# A nanobody against a Rhodoblastus NTF2 family protein

How do you grip a surface that is partly oily, partly charged and partly bare backbone? That is the problem posed by our target, a nuclear transport factor 2 family protein from an unclassified Rhodoblastus. Its helices present glutamates, while the neighboring strands offer a phenylalanine, backbone hydrogen-bonding groups and a pair of arginines. A binder must cover the nonpolar patch while satisfying the polar groups that it takes away from water.

The target sequence: MQSDDALHRLGAVDREMIEHRLRTIFERRAEGDIPGMLEYAAEDILYSTRGNWTLYPFVQTVRGKEAVRKILATVDVMYENFGSNIHELVIDGDRAALHRTSHLRNRGTGERIAIDVCDFARFRDGLIVEFAEYPDSAALMR

The starting nanobody: QVQLVESGGGLVQAEGSLRLSCLVSGDTSDIIVMGWYRQAPGKQREFVARIFDNGNTAYADSVRGRFTISKDNSKKTLYLQMGSLQPEDTAVYYCRLRGDGDYWGQGTQVTVSS

Here is the predicted structure of the unmutated complex.
Amino acid sequence: MQSDDALHRLGAVDREMIEHRLRTIFERRAEGDIPGMLEYAAEDILYSTRGNWTLYPFVQTVRGKEAVRKILATVDVMYENFGSNIHELVIDGDRAALHRTSHLRNRGTGERIAIDVCDFARFRDGLIVEFAEYPDSAALMR
Amino acid sequence: QVQLVESGGGLVQAEGSLRLSCLVSGDTSDIIVMGWYRQAPGKQREFVARIFDNGNTAYADSVRGRFTISKDNSKKTLYLQMGSLQPEDTAVYYCRLRGDGDYWGQGTQVTVSS
Repeated sequence: MQSDDALHRLGAVDREMIEHRLRTIFERRAEGDIPGMLEYAAEDILYSTRGNWTLYPFVQTVRGKEAVRKILATVDVMYENFGSNIHELVIDGDRAALHRTSHLRNRGTGERIAIDVCDFARFRDGLIVEFAEYPDSAALMR
Repeated sequence: QVQLVESGGGLVQAEGSLRLSCLVSGDTSDIIVMGWYRQAPGKQREFVARIFDNGNTAYADSVRGRFTISKDNSKKTLYLQMGSLQPEDTAVYYCRLRGDGDYWGQGTQVTVSS
């Protein structure tokens, strides 16, 4: 029987990996590196942006790494992304939740936007299989 | 038009501290984010820290808790306070400003001896 110490050490390794990969994803987002962000995504990833669809046109759910690539590329046409600062990251087993501020500029108006986002992620075998973001939809309508 | 000059690099013992400065000249009214990057020999340039125009900060995992980014708008200077330095921190450090433009300094060498 595997000891409690061995199981605890295995859980700590998974936590470090999850935190590192999530922070790396947002660092790569800040550098415009969409292929690098998707390195940690499963091929069948379920990705959603949640909120009030009448306020934020990117509210949707898609499946698959290529669909996510297209959504991120479309968002980058409308907004220049300067990165996020993560305020809190909570990890429980294979799931994570985080609160971050995303820093953007609306390319059409030039307006600078700092928007709070909460995200939920689930990992399987080191890859993200589910990712849901909940942005402040009203901030993006400005 | 924006020019960046790094200073403060040098040789420091492991566990020591060093403060880098980046003097900014020119019009920075359109700058949204300022940051530090580094490049060790044989490696790709990597993100170290950034500070946004509203004061929010972000750090690479490898430096979080040891390095502090700050700015002084009156002196037009971006700082990186580096503590608990290790040999792995040895690199050329570059400051970067982004907004309408994307500006890089020439770099300053930091060498951490064991």

All the structures here are models, and every effect on binding comes from a calculation rather than an experiment. Numbering runs sequentially along each chain, without an antibody numbering scheme.

At the start, binder I32, V33, F52 and R98 surround target F82. Binder R50 and R96 form salt bridges with target E31, which also accepts a hydrogen bond from the binder's Y37. Binder D53 and D100 pair with target R112 and R105, respectively. Each variant changes the binder and is compared with the working design, the best one up to that point.

## CDR1, CDR2 and the surface around target F82

We begin with R50I in CDR2, which is predicted to bind far worse. Arginine reaches target E31 with a positive charge, whereas isoleucine is short, branched and unable to make side-chain hydrogen bonds. The model no longer places the binder reliably, so we can only infer that this spot needs reach, polarity or both. We keep R50.

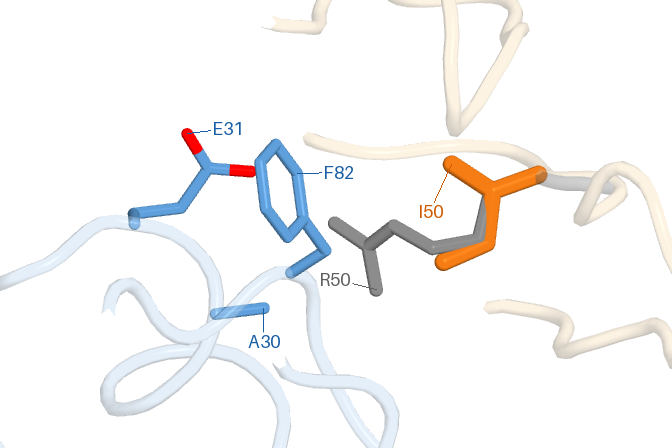
R50I, laid onto the earlier design's pose near target A30, E31 and F82, with the old side chain gray, the new one orange and target residues blue. Dashes in these pictures mark polar contacts in a single prediction; a bond that most other predictions lack is treated as absent in the text.

With I32Y, in CDR1, predicted affinity is about the same. Tyrosine lies against target F82, R105 and R112, just as isoleucine does. There seems to be room for a ring here, but it finds no new partner, and I32 stays.

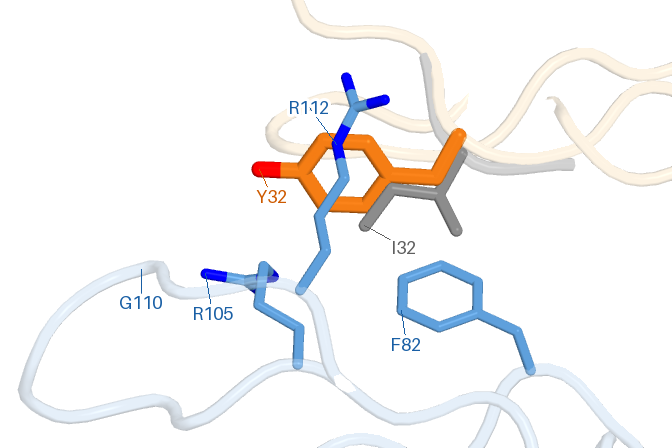
I32Y with target F82, R105, G110 and R112.

I31Y+F52A+R98Y, spanning all three CDRs, is predicted to impair binding severely. In the working design, binder I31 only grazes target R112, but F52 covers target F82, G83, S84 and H103. Binder R98 rests on target F82 and hydrogen-bonds to the backbone of A30 and N81. Alanine removes a ring and tyrosine replaces a charged donor, so there are several plausible costs. The variant has no dependable pose, and we cannot apportion the loss.

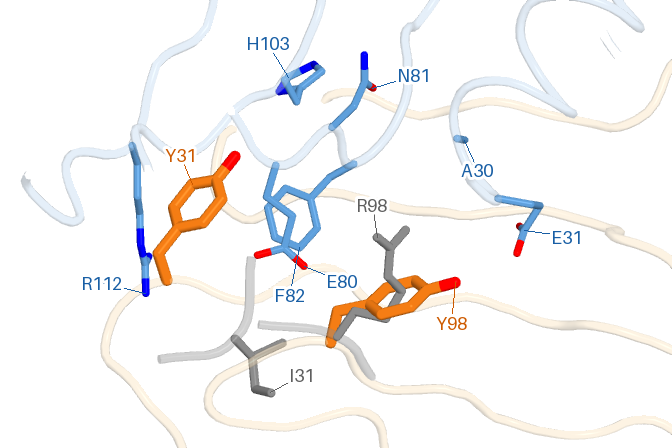
R98Y and I31Y, laid onto the earlier design's pose, with target A30, E31, E80, N81, F82, H103 and R112.

F52R, alone in CDR2, is also predicted to bind far worse. The phenylalanine lies over the target strand from F82 to S84 and against H103; with arginine, the docking becomes uncertain. Size alone is apparently not enough. A flexible, charged chain is probably a poor substitute for a rigid ring on this surface.

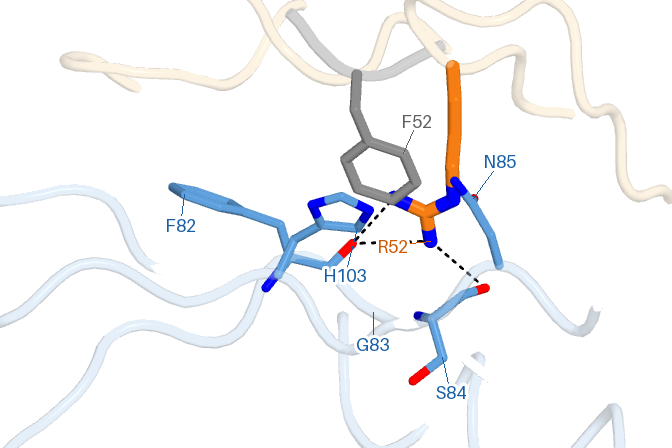
F52R with target F82, G83, S84, N85 and H103.

## CDR3 and its charged partners

For R96N in CDR3, predicted affinity is much lower. The arginine forms a salt bridge with target E31, and asparagine has neither its charge nor its length. No reliable complex emerges, but the loss suggests that this ion pair matters.

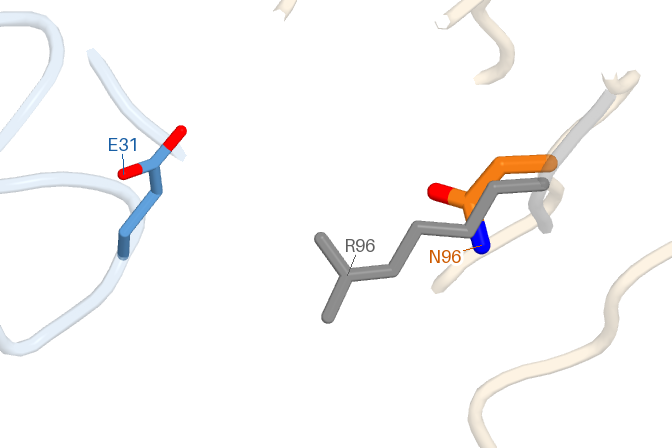
R96N with target E31.

Two residues along, R98I is predicted to bind much worse as well, again without a settled pose. Arginine does two jobs here, lying against target F82 and hydrogen-bonding to the backbone of target A30 and N81. Isoleucine could supply nonpolar contact, but its side chain has nothing to offer a backbone carbonyl. That probably explains the loss, and both CDR3 arginines stay.

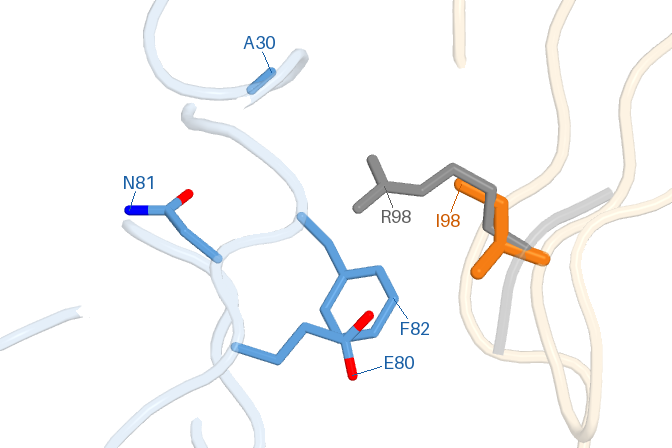
R98I, laid onto the earlier design's pose, with target A30, E80, N81 and F82.

D100G, also in CDR3, is predicted to improve binding. The aspartate's salt bridge with target R105 disappears, and glycine makes no lasting contact in its place, so the contacts do not explain the gain. Perhaps glycine lets the loop relax, or the ion pair does not repay the cost of shedding water. D100G enters the working design.

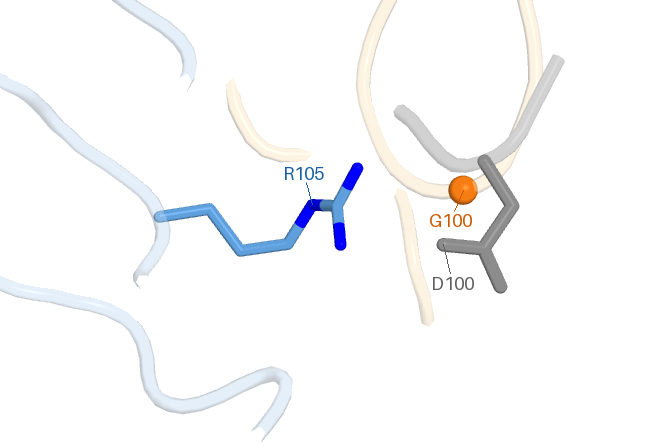
D100G with target R105.

## CDR1 and CDR2 along the target strands

V33W+F52T+N56Q is predicted to bind far worse than this new working design. Binder V33, in CDR1, touches target F82. In CDR2, F52 now covers target F82 through N85 as well as H103, and N56 hydrogen-bonds to N85. Tryptophan may crowd the interface while threonine leaves the ring's space unfilled, but with three changes and no trustworthy pose, these remain guesses.

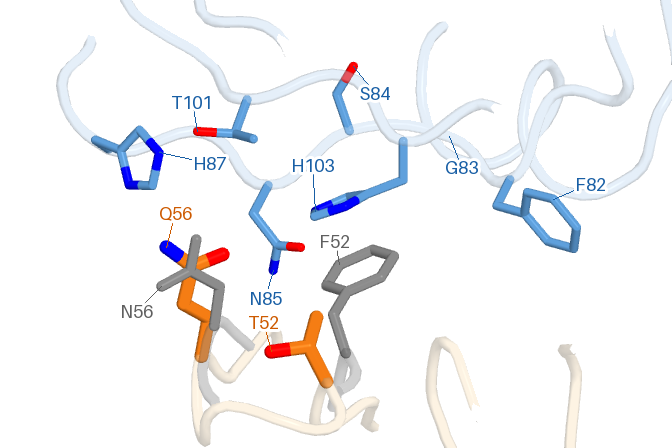
F52T and N56Q with target F82, G83, S84, N85, H87, T101 and H103.

D30V+R50I+A58V likewise has much lower predicted affinity. Before the changes, D30 in CDR1 brushes target R112, while in CDR2, R50 pairs with target E31 and A58 sits against N85. The variant cannot be placed with confidence. Since R50I alone carries a large penalty, it could account for this result, and we learn little about either valine.

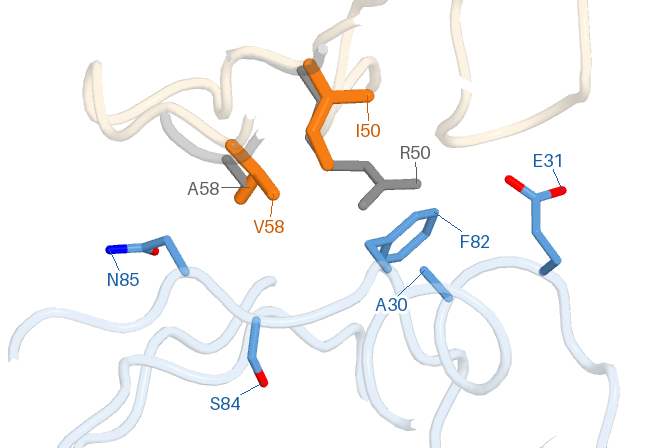
R50I and A58V with target A30, E31, F82, S84 and N85.

R50F, too, is predicted to impair binding greatly. Phenylalanine is larger than isoleucine and might in principle meet target F82, but it cannot replace arginine's bond to E31, and no convincing pose results. Two differently shaped hydrophobes now point to a need for polarity at this position.

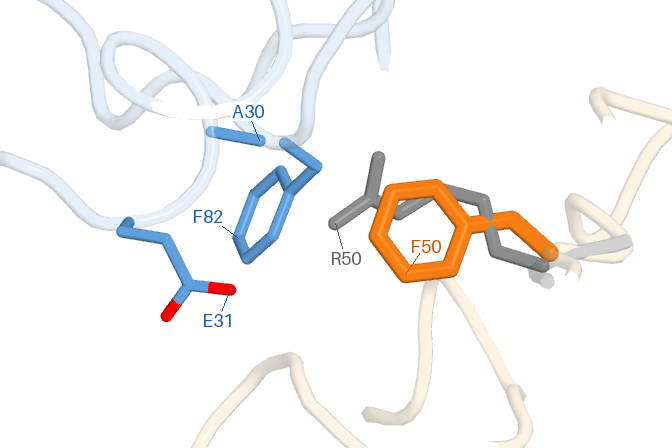
R50F with target A30, E31 and F82.

S29T+I31V+F52Y is predicted to bind better. In CDR1, T29 keeps serine's backbone hydrogen bond to target R112, and V31 makes one where isoleucine hardly touches. In CDR2, Y52 still lies against target F82 and H103 and now hydrogen-bonds to the backbone of F82 and S84. Tyrosine's hydroxyl is a natural match for exposed strand backbone, although no variant isolates its share of the gain.

Notice that binder R50 also switches partners, giving up its salt bridge with target E31 for a hydrogen bond to the backbone of S84. So that particular bridge appears dispensable in this setting. All three changes are carried forward.

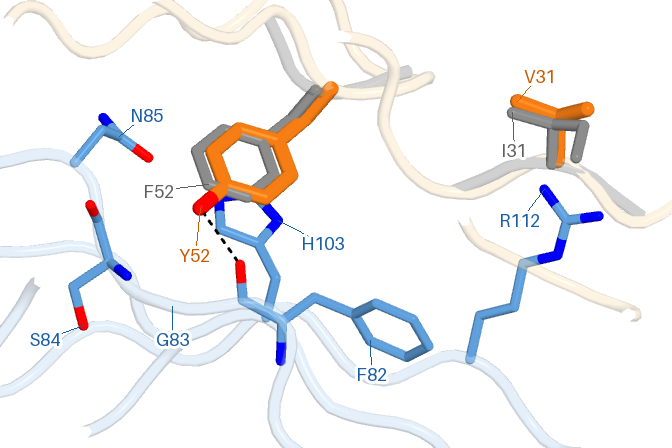
F52Y and I31V with target F82, G83, S84, N85, H103 and R112.

N56Q, now alone, leaves predicted affinity essentially unchanged. The longer CDR2 amide keeps the hydrogen bond to target N85, adds one to H103 and touches T101. Meanwhile binder T29 and V31 lose their backbone bonds to target R112. Gains and losses may cancel, or these bonds may simply be worth little. The working design keeps N56.

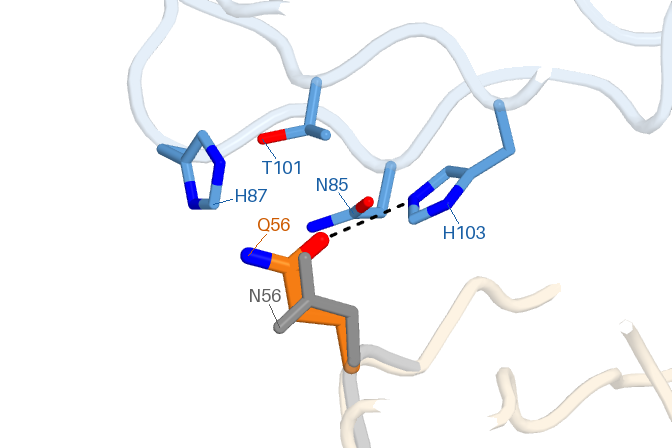
N56Q with target N85, H87, T101 and H103.

## The edges of the interface and binder position 50

G99L in CDR3 is predicted to bind far worse. Glycine only skims target F82, and leucine makes no persistent contact, so the contacts hardly account for so large a loss. Glycine permits backbone angles that other residues resist, and leucine may disturb the loop that positions binder R98. G99 stays.

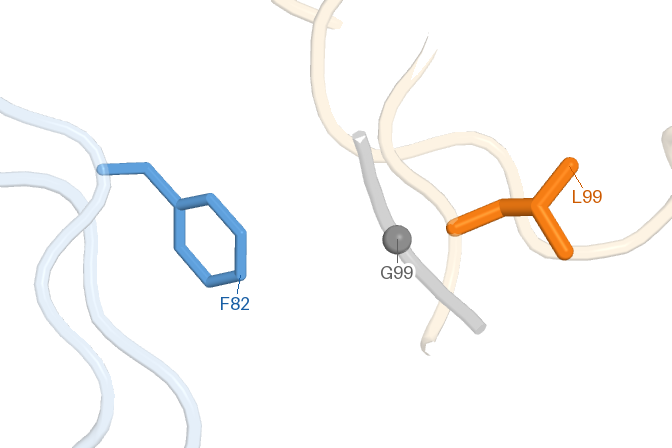
G99L with target F82.

Y59N in CDR2 makes no appreciable difference to predicted binding. Both the ring and the small amide have only marginal contact with target E27, which fits a position that contributes little. We retain Y59.

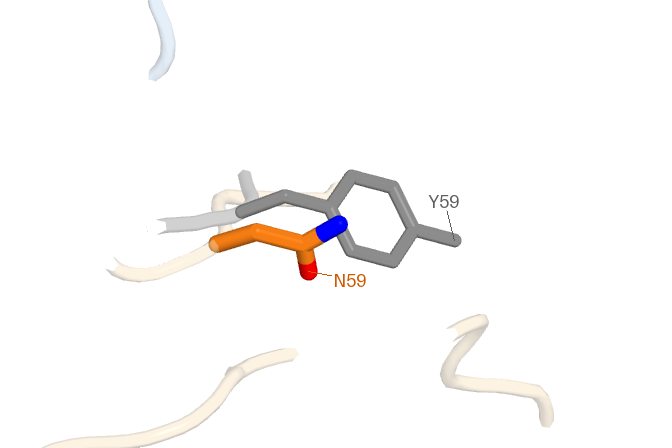
Y59N, with no target residue close enough to be drawn.

With N54D, also in CDR2, predicted affinity is higher. Aspartate, like asparagine, only grazes target H103, and binder T29 and V31 lose their backbone bonds to target R112. Direct contacts therefore do not explain the gain. One possibility is that a negative charge suits the neighborhood of target H103, R105 and R112. N54D joins the working design.

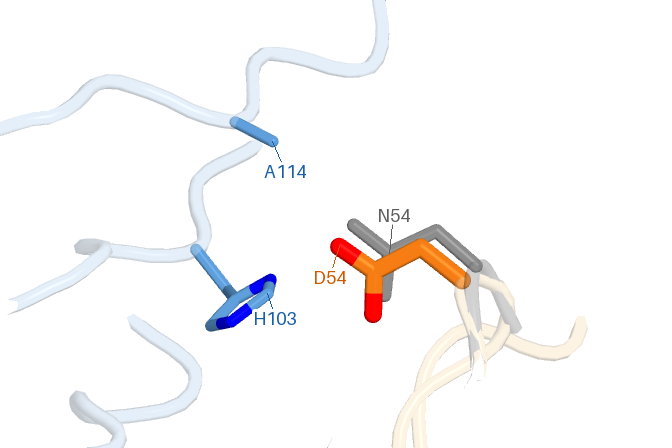
N54D with target H103 and A114.

R50Q is predicted to bind worse. Arginine here hydrogen-bonds to the backbone of target S84, while glutamine loses that bond and just brushes F82. The penalty is milder than for the hydrophobes, although those are judged in earlier designs. Polarity alone seems insufficient, and arginine's reach or charge probably matters too.

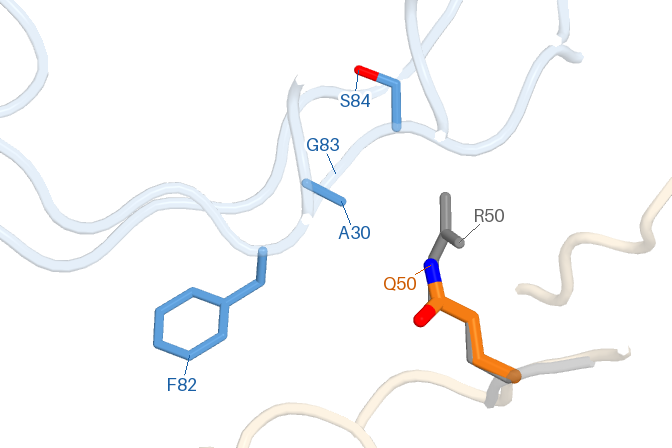
R50Q with target A30, F82, G83 and S84.

For T57S in CDR2, predicted affinity holds roughly level. Either residue makes only glancing contact with target N85, so removing a methyl group has little to act on. T57 remains.

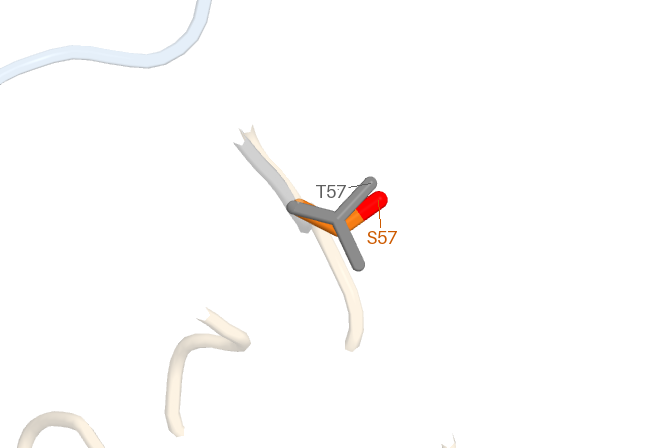
T57S, with no target residue close enough to be drawn.

R50K+N56Q+G99R is predicted to impair binding. Binder K50 trades the bond to target S84 for a salt bridge with E27 and a hydrogen bond to the backbone of F82. Binder Q56 keeps its bond to target N85 and adds H87 and T101. In CDR3, R99 makes a backbone hydrogen bond to target R105, which glycine only brushes, and R98 gains a salt bridge with target E80.

Against all this, binder Y37 loses both its hydrogen bond and its packing with target E31, which may outweigh the gains. N56Q is neutral alone in an earlier design, so suspicion falls on the other two changes, but we cannot separate them. None is kept.

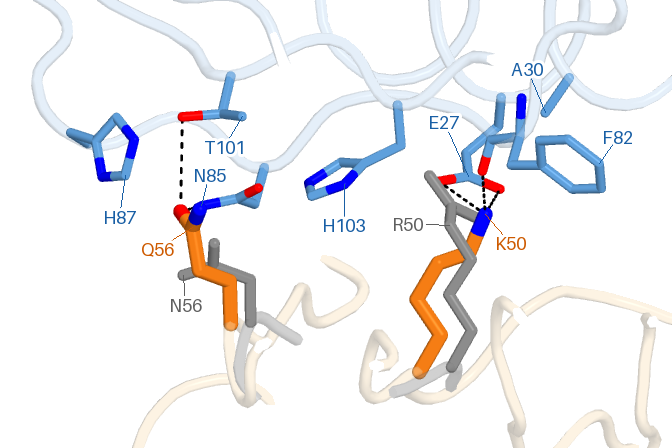
N56Q and R50K with target E27, A30, F82, N85, H87, T101 and H103.

## What this target wants from a binder

The best design overall carries S29T+I31V+F52Y+N54D+D100G and is predicted to bind far better than the starting nanobody, with a confidently modelled interface.

Its sequence: QVQLVESGGGLVQAEGSLRLSCLVSGDTTDVIVMGWYRQAPGKQREFVARIYDDGNTAYADSVRGRFTISKDNSKKTLYLQMGSLQPEDTAVYYCRLRGGGDYWGQGTQVTVSS

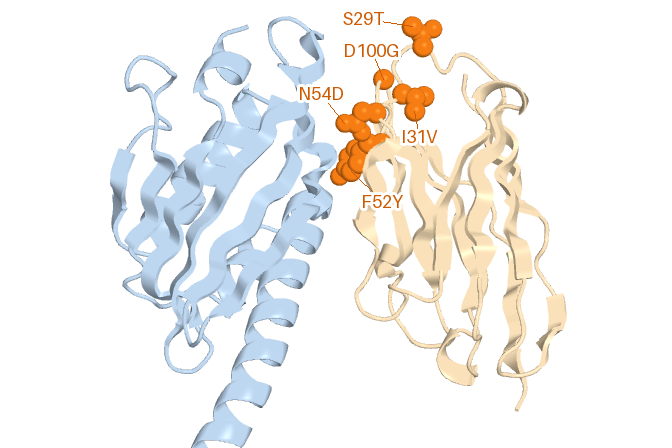
The whole final complex, with the target pale blue, the binder pale orange and the side chains that differ from the start as orange spheres.

The predictions favor a binder that surrounds target F82 while bonding to the backbone nearby. Binder I32 and V33 supply nonpolar contact, and position 32 also accepts tyrosine. Position 52 appears to want an aromatic ring, with tyrosine in the best design able to pack and hydrogen-bond at once.

They also favor three binder arginines: R96 for target E31, R98 for F82 and the backbone of A30 and N81, and R50 for the backbone of S84. Binder Y37 on target E31, F47 on E27 and D53 on R112 persist in the best design, though no variant changes them. Position 56 takes either amide beside target N85. At the edges, the predictions prefer aspartate at binder position 54 and glycine at 99 and 100, and are indifferent to the changes tried at 57 and 59.

They argue against hydrophobes at binder positions 50 and 98, shorter neutral amides at 50 and 96, arginine at 52 and leucine at 99. They also caution against judging a design by its polar contacts alone, since on this target, predicted binding can improve when a salt bridge is removed and worsen when new ones appear.